Reading a nanobody interface with peptidyl-tRNA hydrolase

An exposed phenylalanine sits on a helix of peptidyl-tRNA hydrolase from Methanococcus maripaludis, with a lysine next door and the open edge of a beta strand nearby. What should a nanobody offer such a surface? The structures here are computed, and every verdict on binding is a prediction drawn from a modelled interface, with nothing measured.

Target sequence: MYEQAIVIRNDLKMGKGKMAAQACHASIQAFLHAQKISSSAVSGWMNEGQKKVVLKVNSEKELLEIFKNVNIEGLPCSLIRDAGRTQVEPGSLTAVGIGPEKEEKISKVTKDLKLL

Starting nanobody: EVQLVESGGGLVQPGGSLRLSCAASGRTDSIILTAWYRQAPGKGRELVAGIFSDGDINYADSVKGRFTISRDNAKNTLYLQMNSLRPEDTAVYYCVAIVWDPAGEKSPTLISTFYWGQGTLVTVSS

This is the structural model for those sequences.
Amino acid sequence: MYEQAIVIRNDLKMGKGKMAAQACHASIQAFLHAQKISSSAVSGWMNEGQKKVVLKVNSEKELLEIFKNVNIEGLPCSLIRDAGRTQVEPGSLTAVGIGPEKEEKISKVTKDLKLL
Amino acid sequence: EVQLVESGGGLVQPGGSLRLSCAASGRTDSIILTAWYRQAPGKGRELVAGIFSDGDINYADSVKGRFTISRDNAKNTLYLQMNSLRPEDTAVYYCVAIVWDPAGEKSPTLISTFYWGQGTLVTVSS
């Protein structure tokens, strides 16, 4: 079975609409990466109905660690951020997309995360 | 946008060495990760090695101890030193950069965009 995981910064307390939009960005960018590296995973996921699971983390450090672990495993991935500012503070990391790929491969990097 | 140009591929005997180079140009100040991927005939593209912007490095298990990834930030160039080459290393090798791009012209969101080079063929054959 194939899935895509989307990991959201729950601690940011994003409004529902913004959170949904960030999840969509994460989903699409991870899919575009997957198209380049594994057409069979993409086809399997599309044929099975594009299953998505949405998970949460409570810090930017935790989110970045997930992104790095996804890359270390060679999985399709994406990273999403609010636009940065040059004067006061950089924009926040908001979401990571993972996959599509086989569930057992994705679970190696997501097993300790909770559902949003 | 980022442009990536690979070089250094060729034909080599088993046990030999090659050094791949990837020259990056364009928005190189927004890079999150640079990496080498490879694609053997009839297969998908697989990660070989990567360097995150903070210097963290990773390798695929199949190349650990034989390949070394490095970069020269002054030249905006990524390298892959490939030693002890085997026939199963035969593939097209792609340079990849993951960079922050705006999601759209007026979007307040930045997305990670993958940029791929054209690829350089490495053939390991007696």

Numbering runs sequentially along each chain, without an antibody scheme. The phenylalanine is target F67, and the binder's CDR1 and CDR2 loops cover its helix. CDR3 runs along the target strand around L79 and R81, while the framework meets target H33, K36 and I37. Each trial changes the binder that is the running best, initially the starting design.

What happens with L33→Q/T109→Q/I111→F?

Result: The combination is predicted to weaken binding. In CDR1, Q33 hydrogen-bonds to target N71. In CDR3, Q109 adds a bond to target D82 and F111 keeps isoleucine's partners. However, framework bonds to target H33 and I37 disappear, suggesting that the larger side chains shift the binder.

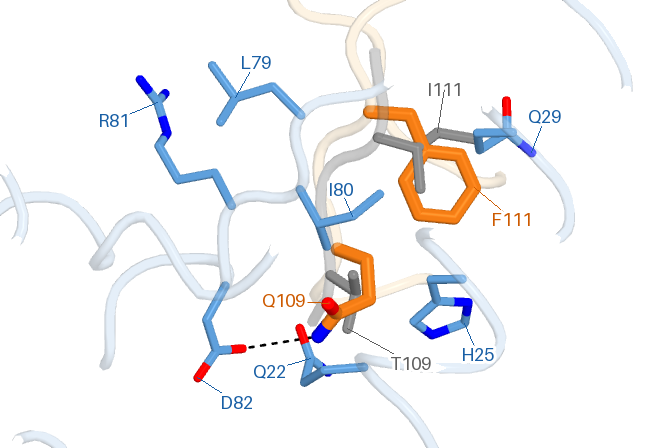
T109→Q/I111→F near target Q22, H25 and I80, with old side chains gray, new ones orange and target residues blue. These views use one predicted model apiece and draw its polar contacts as dashes; the text follows the consensus of the predictions, so the two can differ.

How does W100→Q/A103→L fare in CDR3?

Result: The calculation disfavors it. W100 lies against target L79, I80, R81 and L93, whereas glutamine offers hydrogen bonds to the L79 backbone and R81. Since binder position 103 stays peripheral, lost aromatic packing is the likelier cause.

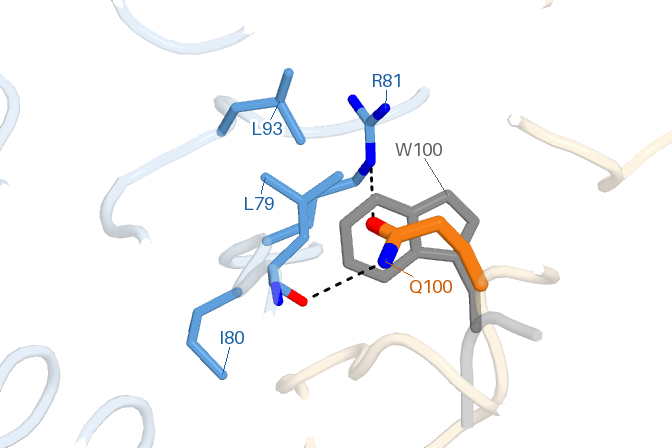
W100→Q beside target L79, I80, R81 and L93.

What about L33→S/A103→E?

Result: Predicted binding is about the same. Serine gives up leucine's contact with target N71, while glutamate settles against target H25. The effects may cancel, or both may be small.

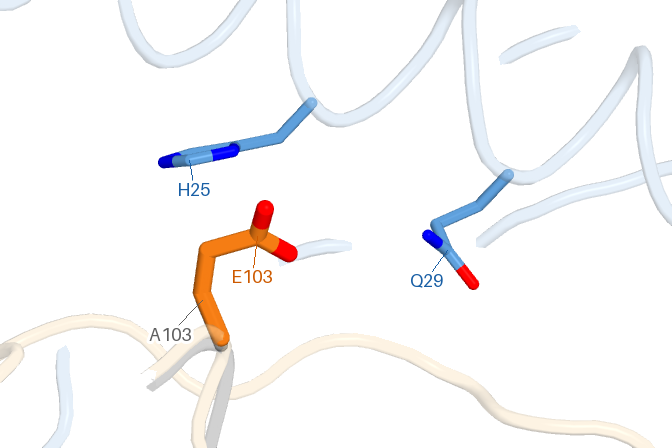
A103→E beside target H25 and Q29.

What do two aromatic rings, L110→W/I111→Y, do in CDR3?

Result: This is expected to be a slightly weaker binder. W110 reproduces leucine's contacts with target R81 and A83, while Y111 keeps target Q29 and I80 but loses H25. The added bulk finds no new partner.

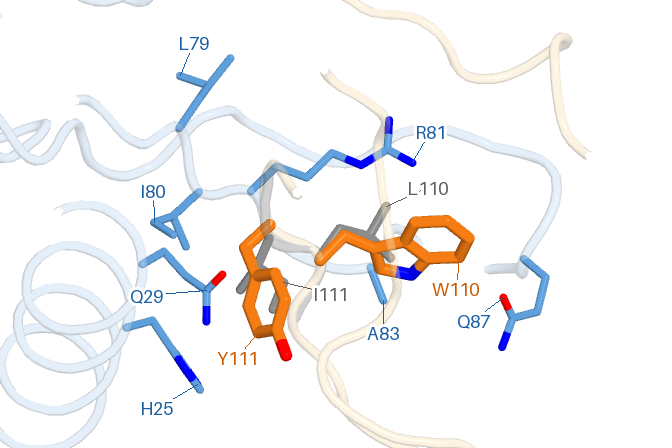
L110→W/I111→Y near target H25, Q29, I80 and R81.

And I98→Q/P108→K/I111→V, in the same loop?

Result: The calculation favors it, and it becomes the running best. I98 only grazes target N71, but Q98 rests against F67. K108 preserves the backbone bond to target A83, and the smaller V111 still reaches target H25, Q29 and I80. The new F67 contact may help, though no change is tested alone.

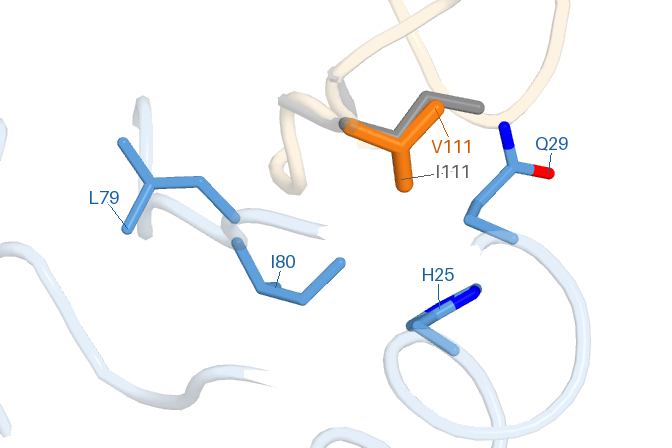
I111→V beside target H25, Q29 and I80.

Where does L110→K/T113→L lead?

Result: Binding is predicted to weaken. K110 keeps the backbone bond to target R81 and gains a hydrogen bond to Q87, but replaces leucine's packing with a positive charge beside that arginine. Repulsion is plausible, especially as L113, like threonine, merely brushes target Q29.

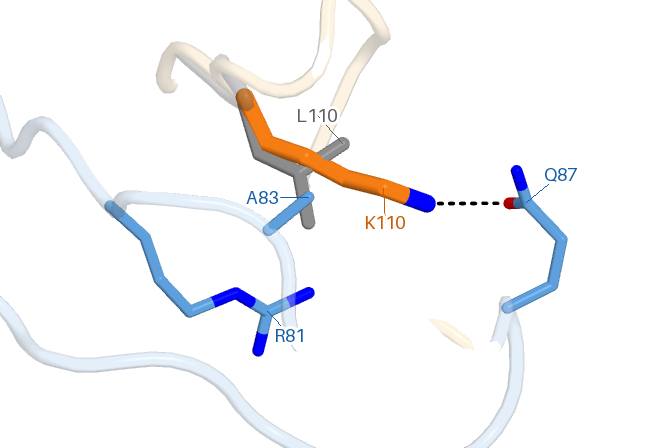
L110→K near target R81, A83 and Q87.

What follows from D54→Y/T109→E?

Result: A weaker binder is expected. In CDR2, tyrosine forfeits a salt bridge to target K68. E109 hydrogen-bonds to target Q22 and H25 but brings its negative charge near D82. Either change could be responsible.

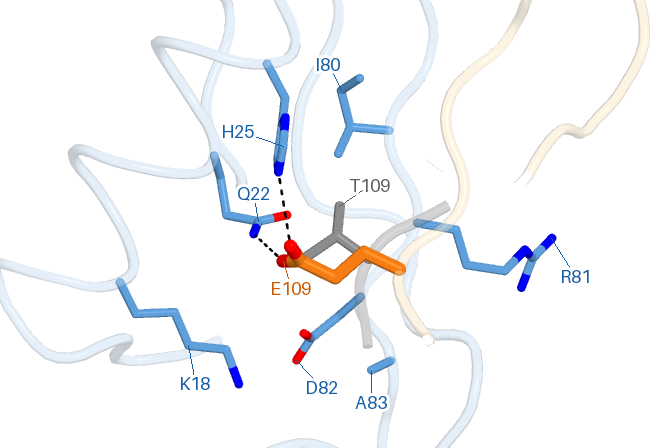
T109→E among target Q22, H25 and D82.

How about a change in each loop, L33→Y/D56→K/S112→F?

Result: The calculation strongly disfavors it. Y33 gains packing against target N71, but K56 loses aspartate's salt bridge to target K68. F112 reaches target F67 and keeps its backbone pairing with L79, while shedding serine's other bonds to L79 and Q29. The polar losses may outweigh the added packing.

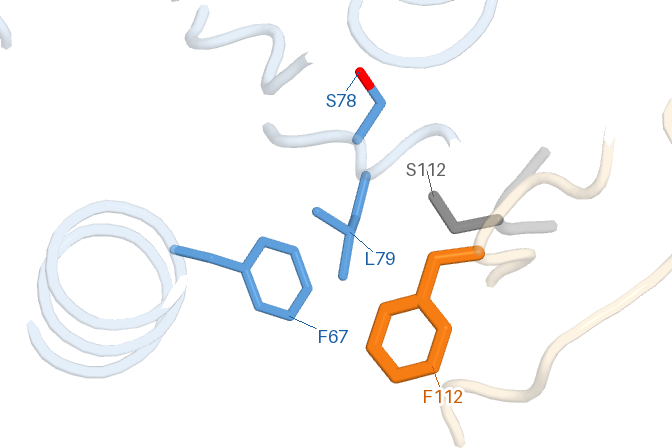
S112→F beside target F67, S78 and L79.

What would you expect of N58→K/T109→N?

Result: It is predicted to weaken binding greatly. K58 adds a bond to the backbone of target I72, and N109 retains threonine's partners, so the local contacts do not explain the drop. Losses elsewhere, at target I37, F67 and G74, suggest a broader shift.

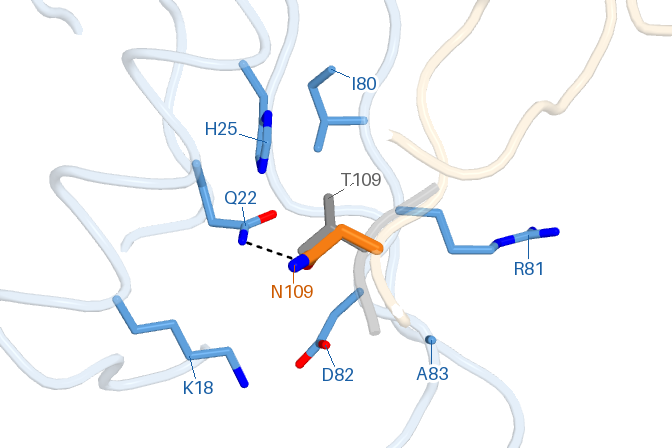
T109→N near target Q22, H25 and D82.

How does D54→E/S112→V compare?

Result: The calculation has no clear preference. E54 loses the salt bridge to target K68, although binder D56 keeps its own. V112 retains backbone pairing and packing with target L79. Apparently the D54 bridge and serine's extra bonds can be spared here.

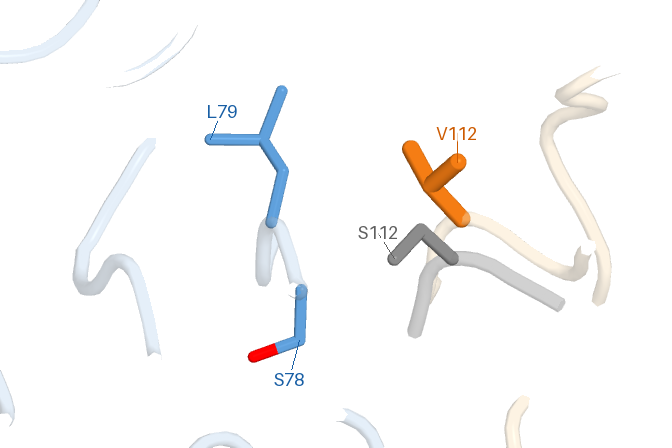
S112→V beside target S78 and L79.

What does L33→N/T34→M do in CDR1?

Result: Expected binding hardly moves. Binder position 33 only skims the target before and after, and position 34 makes no lasting contact, so little is exchanged.

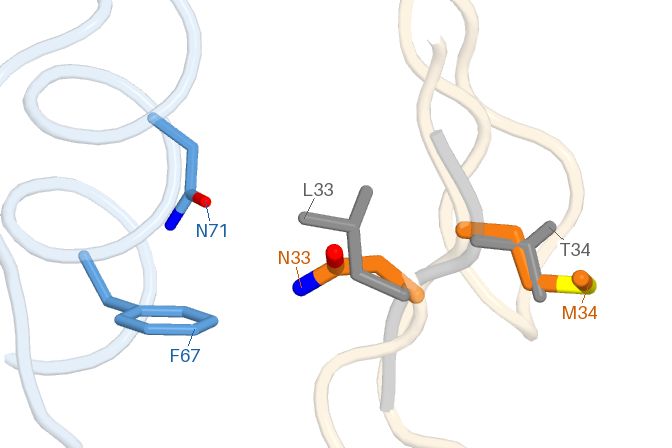
L33→N/T34→M with target F67 and N71.

And D101→R/F114→H in CDR3?

Result: The pair is predicted to strengthen binding slightly and is carried forward. H114 stays against target H33 but loses C77, while binder position 101 remains out of steady contact. Binder L33 now meets target F67, and binder R45 no longer sits near the like charge of target K36, so the benefit may be indirect.

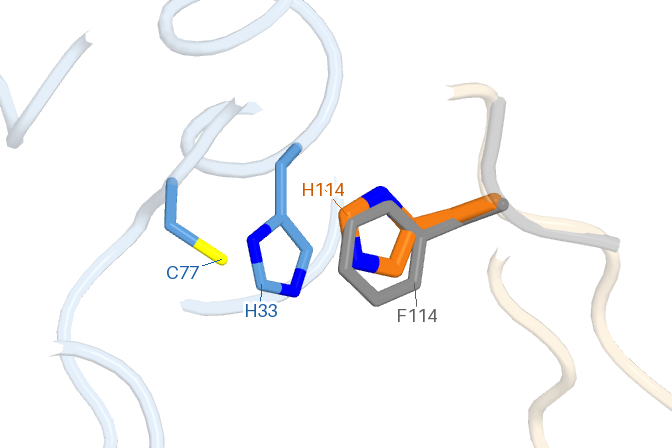
F114→H beside target H33 and C77.

What comes of L33→A/E105→P?

Result: A comparable binder is expected. Alanine surrenders leucine's packing against target F67 and N71, and neither residue at binder position 105 engages the target. The leucine's contacts seem to contribute little.

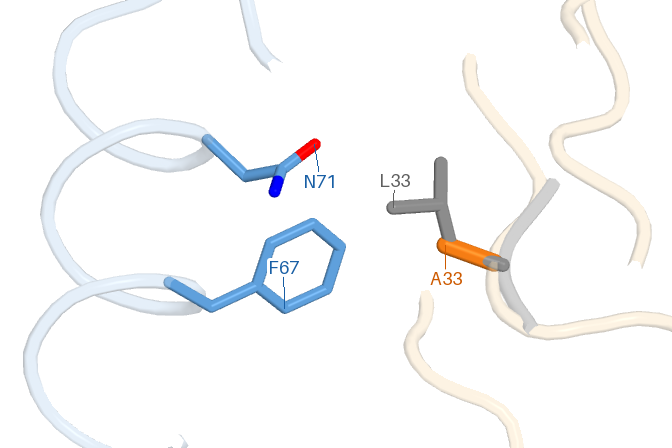
L33→A with target F67 and N71.

How does the interface take I32→Y/D56→A/Q98→F?

Result: This is expected to be a far weaker binder. Y32 adds target L79 to its F67 contact, F98 leaves target F67 for H33, and A56 cannot form the salt bridge to target K68. Removing D56 again accompanies a large drop, though the new rings may also disturb the fit.

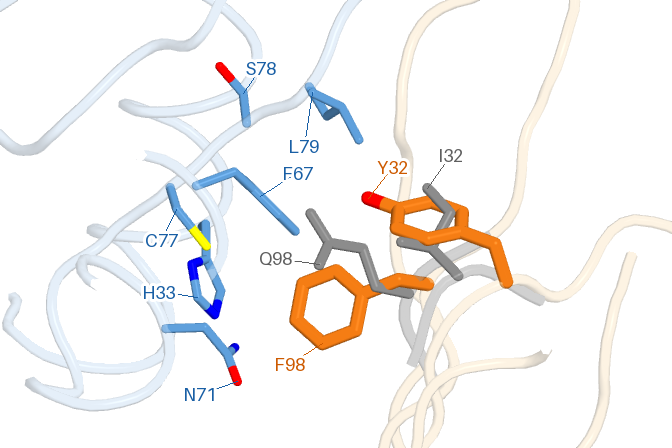
I32→Y/Q98→F near target H33, F67 and L79.

What about L33→D/N58→F/K108→D?

Result: Predicted binding stays roughly level. F58 extends its position's packing from target I72 to N71, and D108 gains a salt bridge to target K18. Meanwhile D33 largely withdraws from target F67 and N71, possibly offsetting those gains.

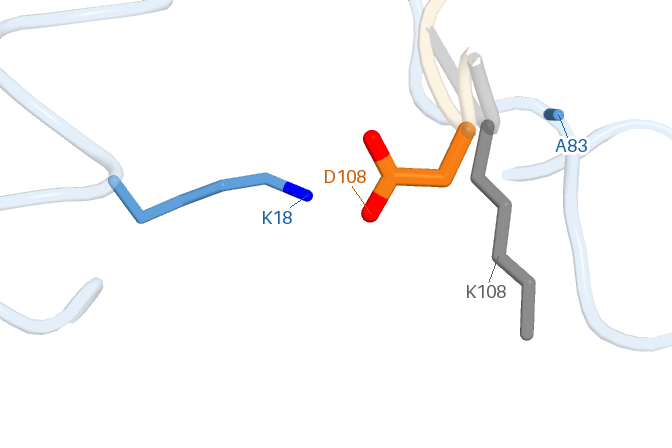
K108→D with target K18 and A83.

What if the pairing is N58→F/V99→A?

Result: The calculation slightly favors it, making it the running best. F58 again spans target N71 and I72, a stretch of helix that a broad ring can cover. Binder position 99 has no steady contact either way, but Q98 and H114 gain hydrogen bonds to target N71 and H33, respectively. Both the ring and a subtle CDR3 adjustment may contribute.

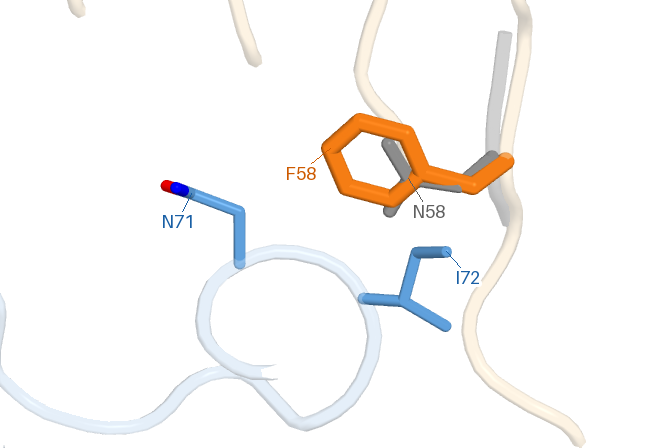
N58→F beside target N71 and I72.

How does T113→V/H114→F fare?

Result: No real change in binding is predicted. The nonpolar replacements drop hydrogen bonds to target Q29 and H33. F114 preserves the packing, however, and binder Y37 regains its bond to target H33, perhaps compensating.

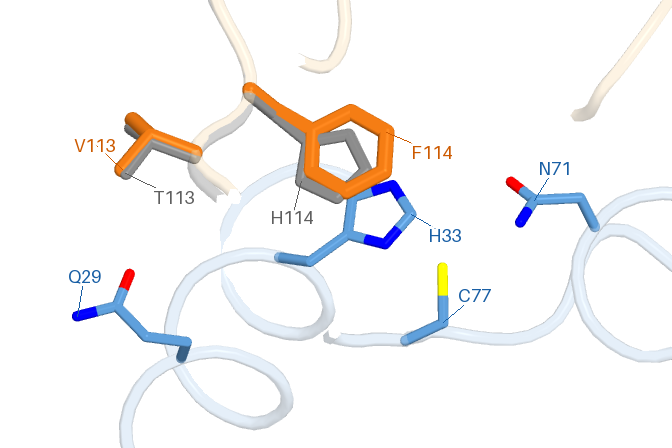
T113→V/H114→F near target Q29, H33 and C77.

And K108→D/T113→V?

Result: The calculation rates it about equal. D108 keeps the backbone bond to target A83 and again bridges to K18, while V113 loses the bond to target Q29. An added salt bridge need not bring a net gain.

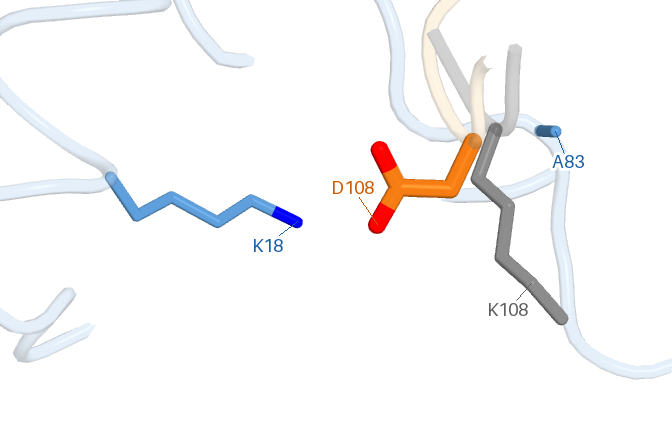
K108→D near target K18 and A83.

What happens with L33→A/A103→L/L110→Y?

Result: Expected binding is much the same. A33 lets go of target F67 and N71, L103 leans on target H25, and Y110 adds target A83 while keeping R81. Bonds to target Q22 and Q29 are lost elsewhere, so gains and losses may balance.

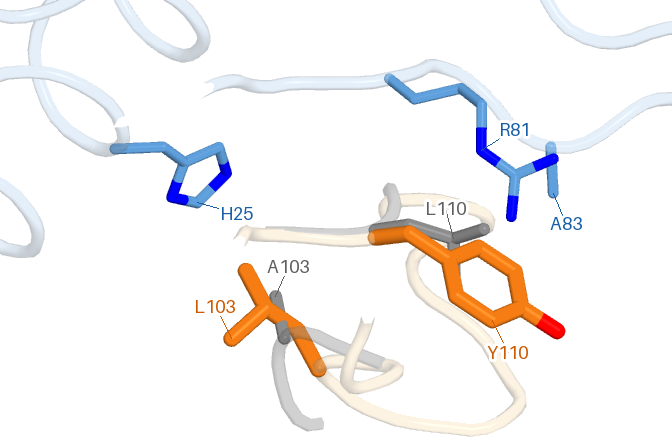
A103→L/L110→Y near target H25, R81 and A83.

The best design overall carries N58→F/I98→Q/V99→A/D101→R/P108→K/I111→V/F114→H. It is expected to be a far stronger binder than the start, and its interface is modelled with confidence.

Final sequence: EVQLVESGGGLVQPGGSLRLSCAASGRTDSIILTAWYRQAPGKGRELVAGIFSDGDIFYADSVKGRFTISRDNAKNTLYLQMNSLRPEDTAVYYCVAQAWRPAGEKSKTLVSTHYWGQGTLVTVSS

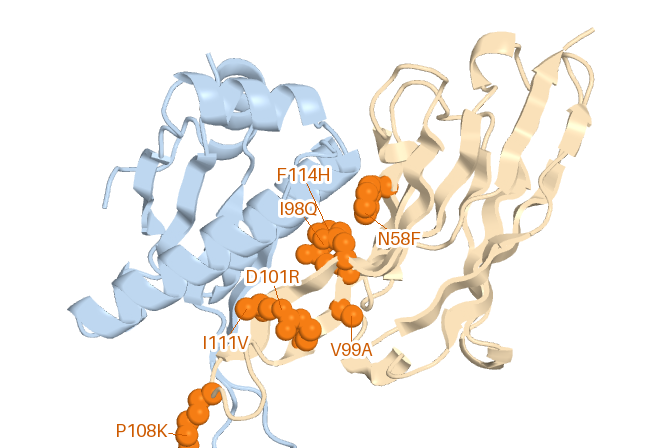
The final complex, with the target pale blue, the binder pale orange and side chains that differ from the start as orange spheres.

So what does this target want? Along its strand, the predictions favor backbone bonds from binder positions 108, 110 and 112 to target A83, R81 and L79, with the broad ring of W100 packed alongside. They favor compact side chains nearby: threonine at 109, valine at 111, and serine or valine at 112. Leucine suits 110, where tyrosine is also tolerated.

On the helix bearing target F67, the preferred binder offers D56 to target K68, aromatic rings at 52 and 58, and Q98 against target F67 and N71. Histidine or phenylalanine at 114 covers target H33, while framework Y37, R45 and W116 surround target I37. Binder position 33 accepts varied side chains.

The predictions argue against removing D56 or W100, replacing T109, putting lysine at 58 or 110, or placing bulky rings at 98, 111 or 112. Because every trial combines changes, each of these preferences remains an inference.